# Mutational analysis of a nanobody against a Robiginitomaculum toxin

The target is a toxin from Robiginitomaculum sp., or possibly one domain of it.

Target sequence: MVLNLKISDYAKSQIKGIADYGRKHWGELQSDEYVNDLFGVLEMLQQYPNAGRLFEYDWAHFVNEKIYLFPNNSHQIFYLVSENAVEIIAIGGSWQLPENVLP

Starting nanobody, numbered sequentially along the chain: DVQLVESGGGLVQAGGSLGLSCAASGTIAKYNEMGWYRQAPGKQREMVATSNTSGYIDYADSAKGRFTISRDNAKNTVYLQMNSLKPEDTAVYYCNYEPLGGAAAGAEYWGQGTQVTVSS

Folding the sequences together gives this model.
């Protein structure tokens, strides 16, 4: 069963930032390849929504939802899983603290 | 660059149906979102329905159950089937395209709009 892929507005802006950074530093072709590979990972999460691990904060309570985290090379992908969709809620650099990547 | 060609608007009586079509051409990002927005006189433009290349569809509450968005990824074309039309659906309907990658990531492209008029 393949879930739909929802991308939040916040995550869309982060993907734009990744694409912009790549164009500036590596050129358009390599940036496009990186972003296409990133979407390939997002599509894999549609097929295997449990591939990520549950995300936890040491000092914070999130009472609301189970947030999943999947690492991908230089980035980390935060997402929710519902009955009908995988929702990408944030994407940030793997060097960043999760609380600085999440909305 | 990207160009949007809209078609399918017109005049219809309440209870009737119309289909809208929007084809995107030019440099089209592999991953994108397309959809339909509308603007009635004196009102702000509002989302009607959107569809992304990965299968997610979103509808405004006013459209649920009456309107169906579909897309043909091979043709970069999005369709809106509007059934059970009401006078409140009268508006200019705009096609929207948002690339999610590529040089234009995050840009918004809009069609010229097509008038839909529903008479009582």
């Amino acid at each position: 069963m393949v879930l739909n892929l929802k991308i939040s507005d916040y995550a869309k802006s982060q993907i734009k930032g990744i694409a912009d950074y790549g164009r500036k530093h590596w050129g358009e072709l390599q940036s496009d390849e990186y972003v296409n590979d990133l979407f390939g990972v997002l599509e894999m999460l549609q097929q295997y929504p449990n591939a990520g691990r549950l995300f936890e904060y040491d000092w914070a309570h999130f009472v609301n939802e189970k947030i999943y985290l999947f690492p991908n090379n230089s980035h980390q992908i935060f997402y929710l899983v519902s009955e009908n969709a995988v929702e990408i809620i944030a994407i940030g650099g793997s060097w960043q603290l999760p609380e600085n990547v999440l909305p | 660059d990207v160009q949007l060609v809209e078609s399918g608007g017109g005049l219809v009586q309440a209870g009737g149906s119309l289909g809208l079509s929007c084809a995107a051409s030019g440099t089209i990002a592999k991953y994108n979102e397309m959809g339909w927005y509308r603007q009635a006189p004196g009102k702000q433009r509002e989302m009607v329905a959107t569809s992304n290349t990965s299968g997610y569809i979103d509808y405004a509450d006013s459209a649920k159950g009456r309107f169906t968005i579909s897309r043909d990824n091979a043709k970069n074309t999005v369709y809106l089937q509007m059934n059970s039309l009401k006078p409140e659906d009268t508006a200019v309907y705009y096609c929207n395209y948002e690339p999610l990658g590529g040089a234009a990531a995050g840009a918004e492209y809009w069609g010229q709009g097509t008038q839909v008029t529903v008479s009582s």

All structures and effects on binding described here come from calculation, and none has been measured in the laboratory.

## K30N and E98D

The first candidate carries the nanobody mutations K30N and E98D, and computed binding goes up. Position 30, in CDR1, has no stable contact with the target as either residue. In CDR3, the shorter acid at 98 trades a salt bridge with target K12 for one with K16, on the same helix. The pose shifts, and nanobody A103 loses its backbone hydrogen bond to target R23. Neither mutation can be credited alone, and both pass into the current lead.

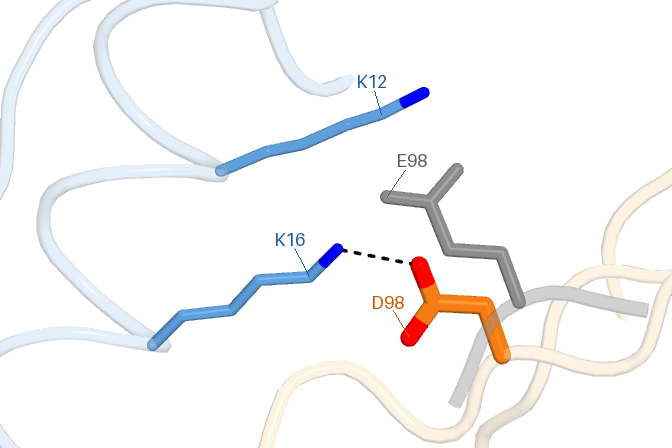
E98D is shown with target K12 and K16, with the old side chain in gray, the new one in orange and target residues in blue. Throughout, dashed lines are the polar contacts of just the one model drawn; a bond that most other predictions lack is treated as absent in the text.

## N52V, S54T and P99F

With N52V, S54T and P99F, computed binding drops steeply. In the current lead, CDR2 residues N52 and S54 both hydrogen-bond to the backbone of target L5, while P99 in CDR3 only grazes target F39. Valine has no side-chain group to make such a bond, which may contribute, but the candidate cannot be placed reliably and is discarded.

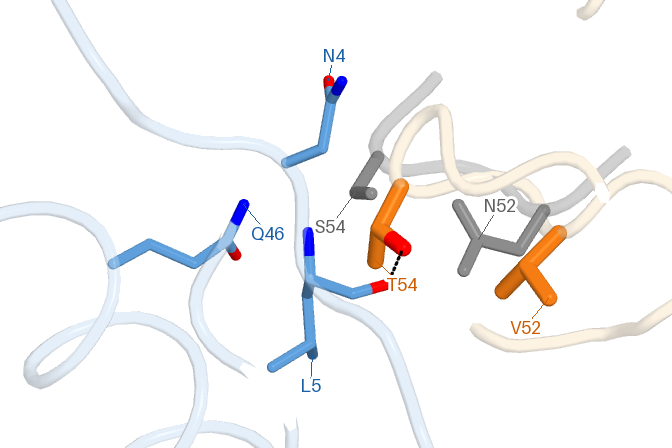
S54T and N52V are shown with target N4, L5 and Q46.

## Y31P, S54A and G101R

Combining Y31P, S54A and G101R sends computed binding far down. The candidate removes the CDR1 ring lying against target L5, I7 and F39, along with the hydroxyl at 54. It also adds a positive charge at CDR3 position 101, whose backbone bonds to the positive target R23. Any of these could hurt, and no dependable pose emerges to distinguish them.

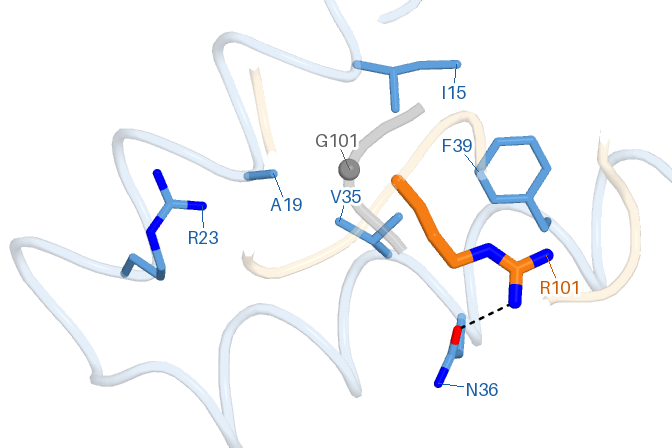
G101R is shown with target I15, A19, R23, V35, N36 and F39.

## Y31I

Y31I alone lowers computed binding sharply. Isoleucine is hydrophobic, but it is shorter than tyrosine and lacks a flat face to present to target L5, I7 and F39. The complex becomes uncertain, suggesting that hydrophobicity is insufficient here, and Y31 stays.

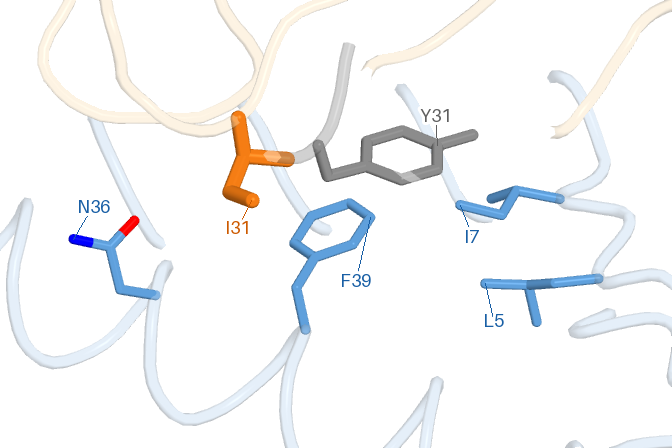
Y31I is shown with target L5, I7, N36 and F39.

## S54L

Computed binding rises with S54L. Serine touches target L5 and hydrogen-bonds to its backbone. Leucine holds L5 through contact and a backbone-to-backbone bond, reaches F39, E43 and Q46, and bonds to Q46 through its own backbone. Nanobody Y31 also gains contact with target E43. The larger nonpolar side chain probably fills space between the target's strand and helix, and this candidate becomes the current lead.

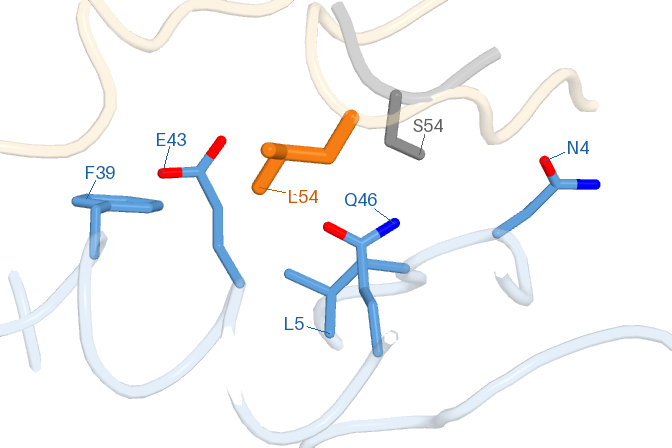
S54L is shown with target N4, L5, F39, E43 and Q46.

## Y31F

Y31F brings a large fall in computed binding. In the current lead, Y31 rests against target F39 and E43 and hydrogen-bonds to E43. Phenylalanine keeps the ring without the hydroxyl, and the model finds no convincing arrangement. The bond may matter in this background, so the mutation is set aside.

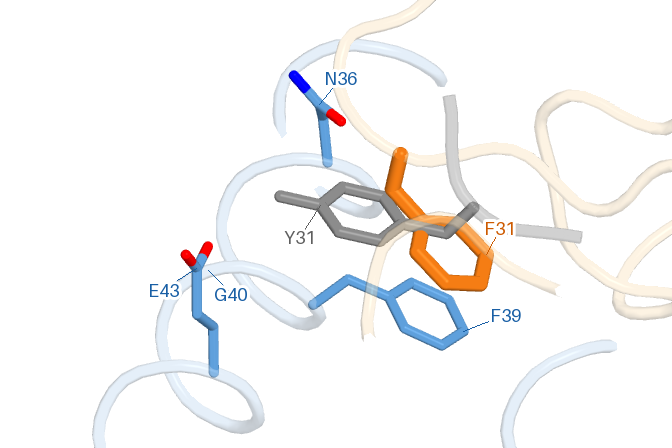
Y31F is shown with target N36, F39, G40 and E43.

## Y31E, L54Y and G101L

Under Y31E, L54Y and G101L, computed binding goes down heavily. E31 replaces a hydrogen-bonding ring with a negative charge close to target E43, a likely source of repulsion. Y54 retains leucine's neighbors and adds target I7, but loses the backbone bond with L5. L101 meets target V35 and F39, while the bonds from nanobody positions 101 and 105 to target R23 disappear. The new contacts, including one from nanobody Y56 to target A85, evidently do not compensate.

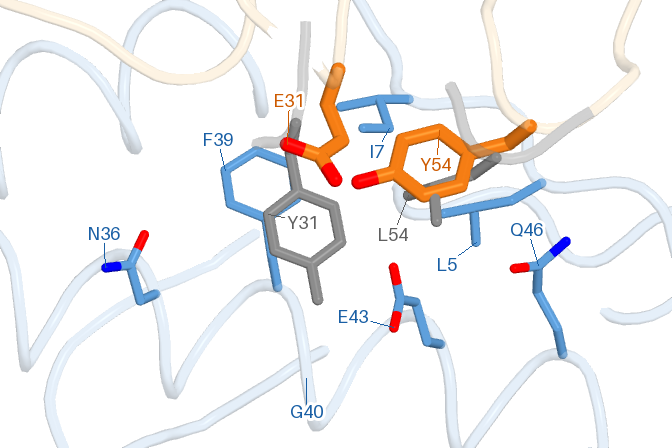
L54Y and Y31E are shown with target L5, I7, N36, F39, G40, E43 and Q46.

## Y31F and D98E

Pairing Y31F with D98E leaves computed binding essentially level. F31 still lies against target F39 and E43, without the hydrogen bond, and the restored E98 returns from target K16 to K12. Nanobody G101 and A105 lose their backbone bonds to target R23. Since Y31F alone is so costly, the longer acid appears to make the missing hydroxyl tolerable. The current lead is unchanged.

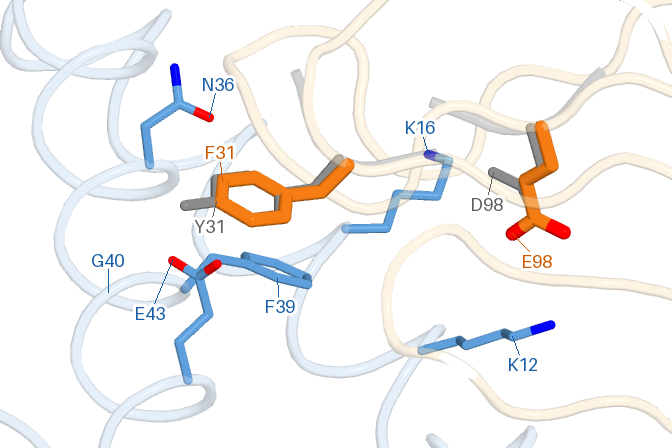
Y31F and D98E are shown with target K12, K16, N36, F39, G40 and E43.

## Y31F, D98E and P99V

When P99V accompanies Y31F and D98E, computed binding goes up. F31 again meets target F39 and E43, and E98 both leans on target K12 and forms a salt bridge with it. The pose shifts, and nanobody Y56 reaches target A85. The CDR3 backbone gives up its bonds from G101 and A105 to target R23, gaining bonds from G102 to target N36 and from A103 to R23.

Only P99V separates this candidate from the previous one, yet neither proline nor valine contacts the target steadily. Replacing the constrained proline plausibly lets the loop settle differently. All three mutations enter the current lead.

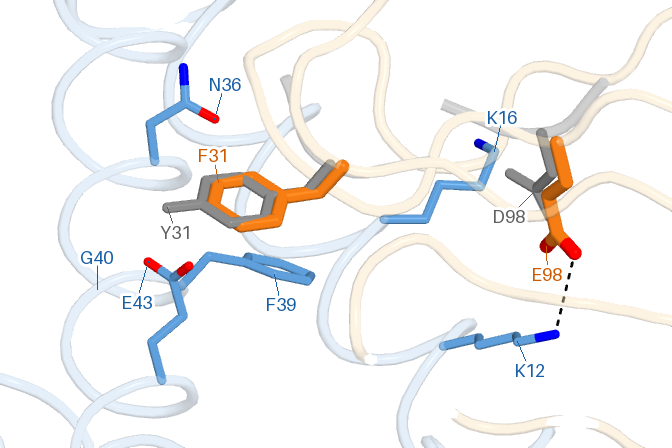
Y31F and D98E are shown with target K12, K16, N36, F39, G40 and E43 in the candidate that includes P99V.

## N52F

N52F cuts computed binding severely. The ring touches target I7 and F39 but forfeits asparagine's hydrogen bond to the L5 backbone. Nanobody L54 also loses target F39 and Q46, and F31 loses E43. The bulky residue seems to displace its neighbors while removing a polar anchor, so N52 is retained.

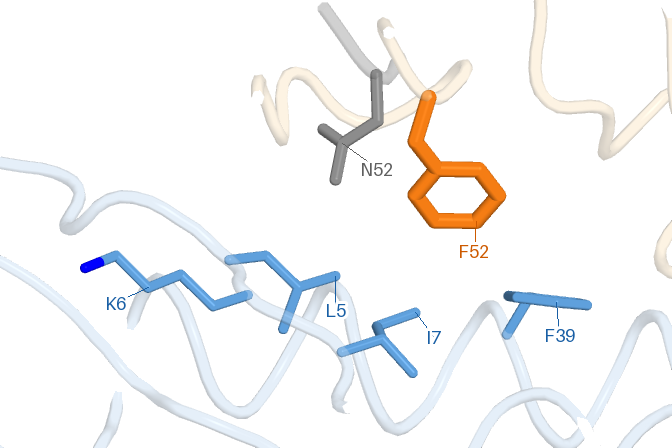
N52F is shown with target L5, K6, I7 and F39.

## A105L

Computed binding falls a long way with A105L in CDR3. Alanine only brushes target I15, K16 and A19, whereas leucine presses against I15 and K16. Meanwhile, nanobody G102 loses its bond to target N36, and A103 loses side contacts with target R23 and S31. The extra volume probably pushes the loop out of place, and alanine stays.

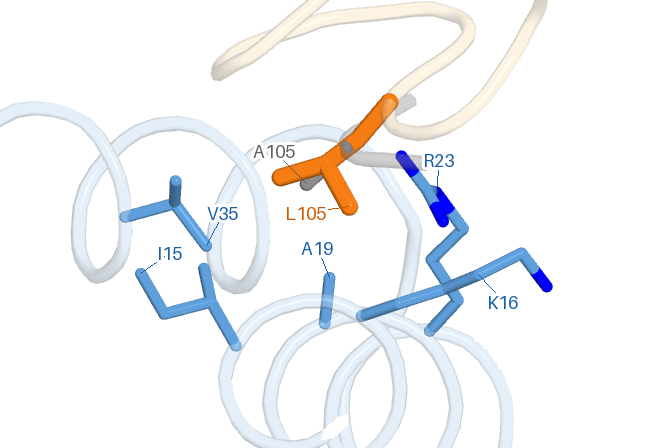
A105L is shown with target I15, K16, A19, R23 and V35.

## G55D

G55D leaves computed binding about where it was. Aspartate turns a glancing CDR2 contact with target N4 into a fuller one, but forms no salt bridge or hydrogen bond. The position appears tolerant of this change, which is not carried forward.

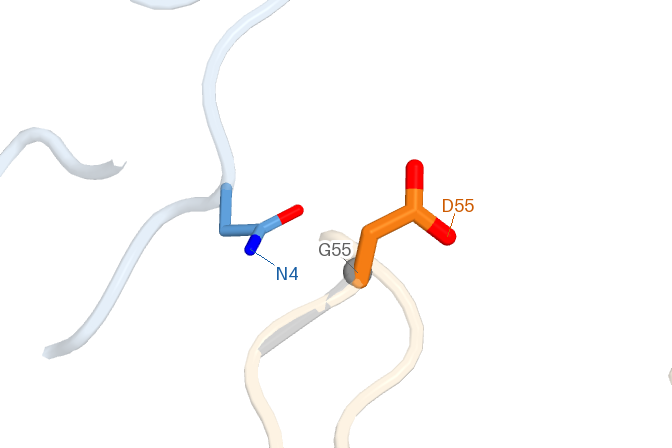
G55D is shown with target N4.

## Y56F, G101R and A103G

Together, Y56F, G101R and A103G drive computed binding steeply down. In the current lead, Y56 spans target N4, L5, K6 and A85, and G101 skims V35, N36 and F39. A103 nestles among target R23, E28, S31 and D32, with backbone bonds to R23 and D32. Glycine could loosen that fit and arginine could crowd the helix, but without a trustworthy pose the cause remains open.

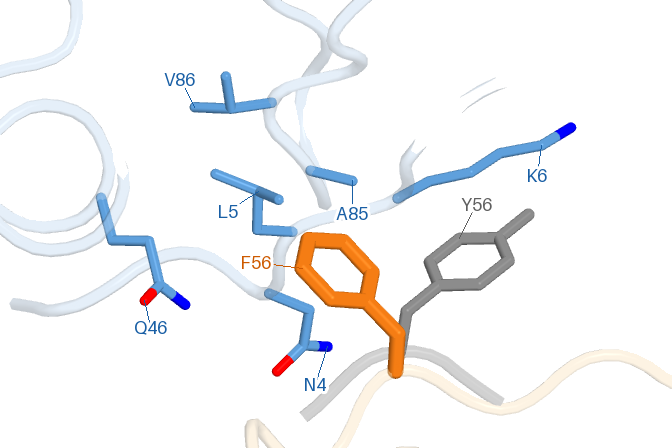
Y56F is shown with target N4, L5, K6, Q46, A85 and V86, with the candidate laid onto the earlier design's pose.

## L100I and G101P

The CDR3 pair L100I and G101P also takes computed binding far down. L100 ordinarily lies against target K12 and F39. Isoleucine branches closer to the backbone, and proline restricts a previously flexible position, so either might distort the loop. No reliable complex is predicted.

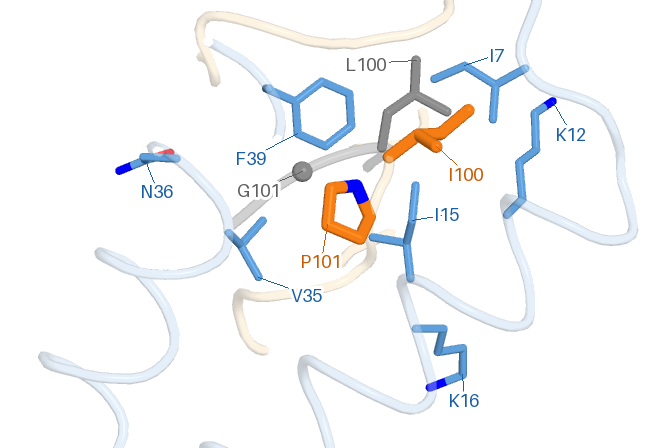
G101P and L100I are shown with target I7, K12, I15, K16, V35, N36 and F39.

## N52S, G55N and G102L

A large decline in computed binding follows N52S, G55N and G102L. Serine may be too short to reproduce the bond from N52 to target L5, and leucine adds bulk where the G102 backbone bonds to target N36. G55N seems a less likely cause, given the tolerance of aspartate there. The placement is too uncertain to confirm this.

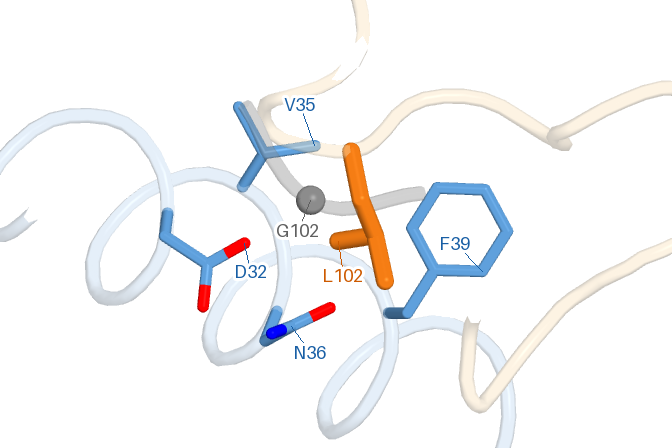
G102L is shown with target D32, V35, N36 and F39, with the candidate laid onto the earlier design's pose.

## G102R

With G102R alone, computed binding goes down substantially. Arginine forms a salt bridge with target D32 in place of the backbone bond to N36. Nanobody E98 moves from target K12 to K16, A103 gains contact with K16, and Y56 loses target A85. The new charge pair apparently costs the loop its better seating, and the candidate is dropped.

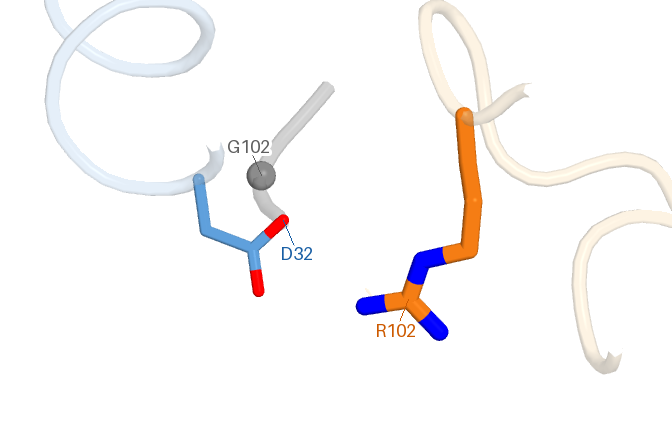
G102R is shown with target D32, with the old nanobody laid onto the new pose.

## The resulting design

The best design overall comes from the Y31F, D98E and P99V candidate. It differs from the start by K30N, Y31F, S54L and P99V, with position 98 back at glutamate. Its computed binding is far higher than the starting nanobody's, and its interface is predicted with confidence.

Final sequence: DVQLVESGGGLVQAGGSLGLSCAASGTIANFNEMGWYRQAPGKQREMVATSNTLGYIDYADSAKGRFTISRDNAKNTVYLQMNSLKPEDTAVYYCNYEVLGGAAAGAEYWGQGTQVTVSS

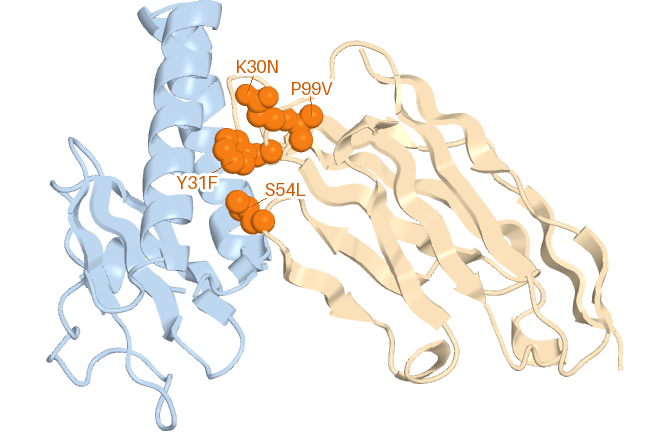
The whole final complex is shown with the target in pale blue, the nanobody in pale orange and side chains that differ from the start as orange spheres.

## What the target asks of a binder

Along the target's N4 to K6 strand, the predictions favor a hydrogen-bonding asparagine at nanobody position 52, with leucine at 54 reaching across to target F39, E43 and Q46. Y56 covers the same strand but is never varied alone. Position 31 prefers an aromatic ring against F39 and E43, with phenylalanine tolerated only alongside E98. Target K12 is met by the nanobody acids E33 and E98, and by L100, which also touches F39.

In CDR3, the predictions favor valine over proline at 99 and small residues from 101 to 105, apparently allowing the backbone to bond with target R23, D32 and N36. They argue against bulk at 52, 102 or 105, and probably against an acid facing target E43. An added contact tends to be a poor trade when it disturbs those already in place.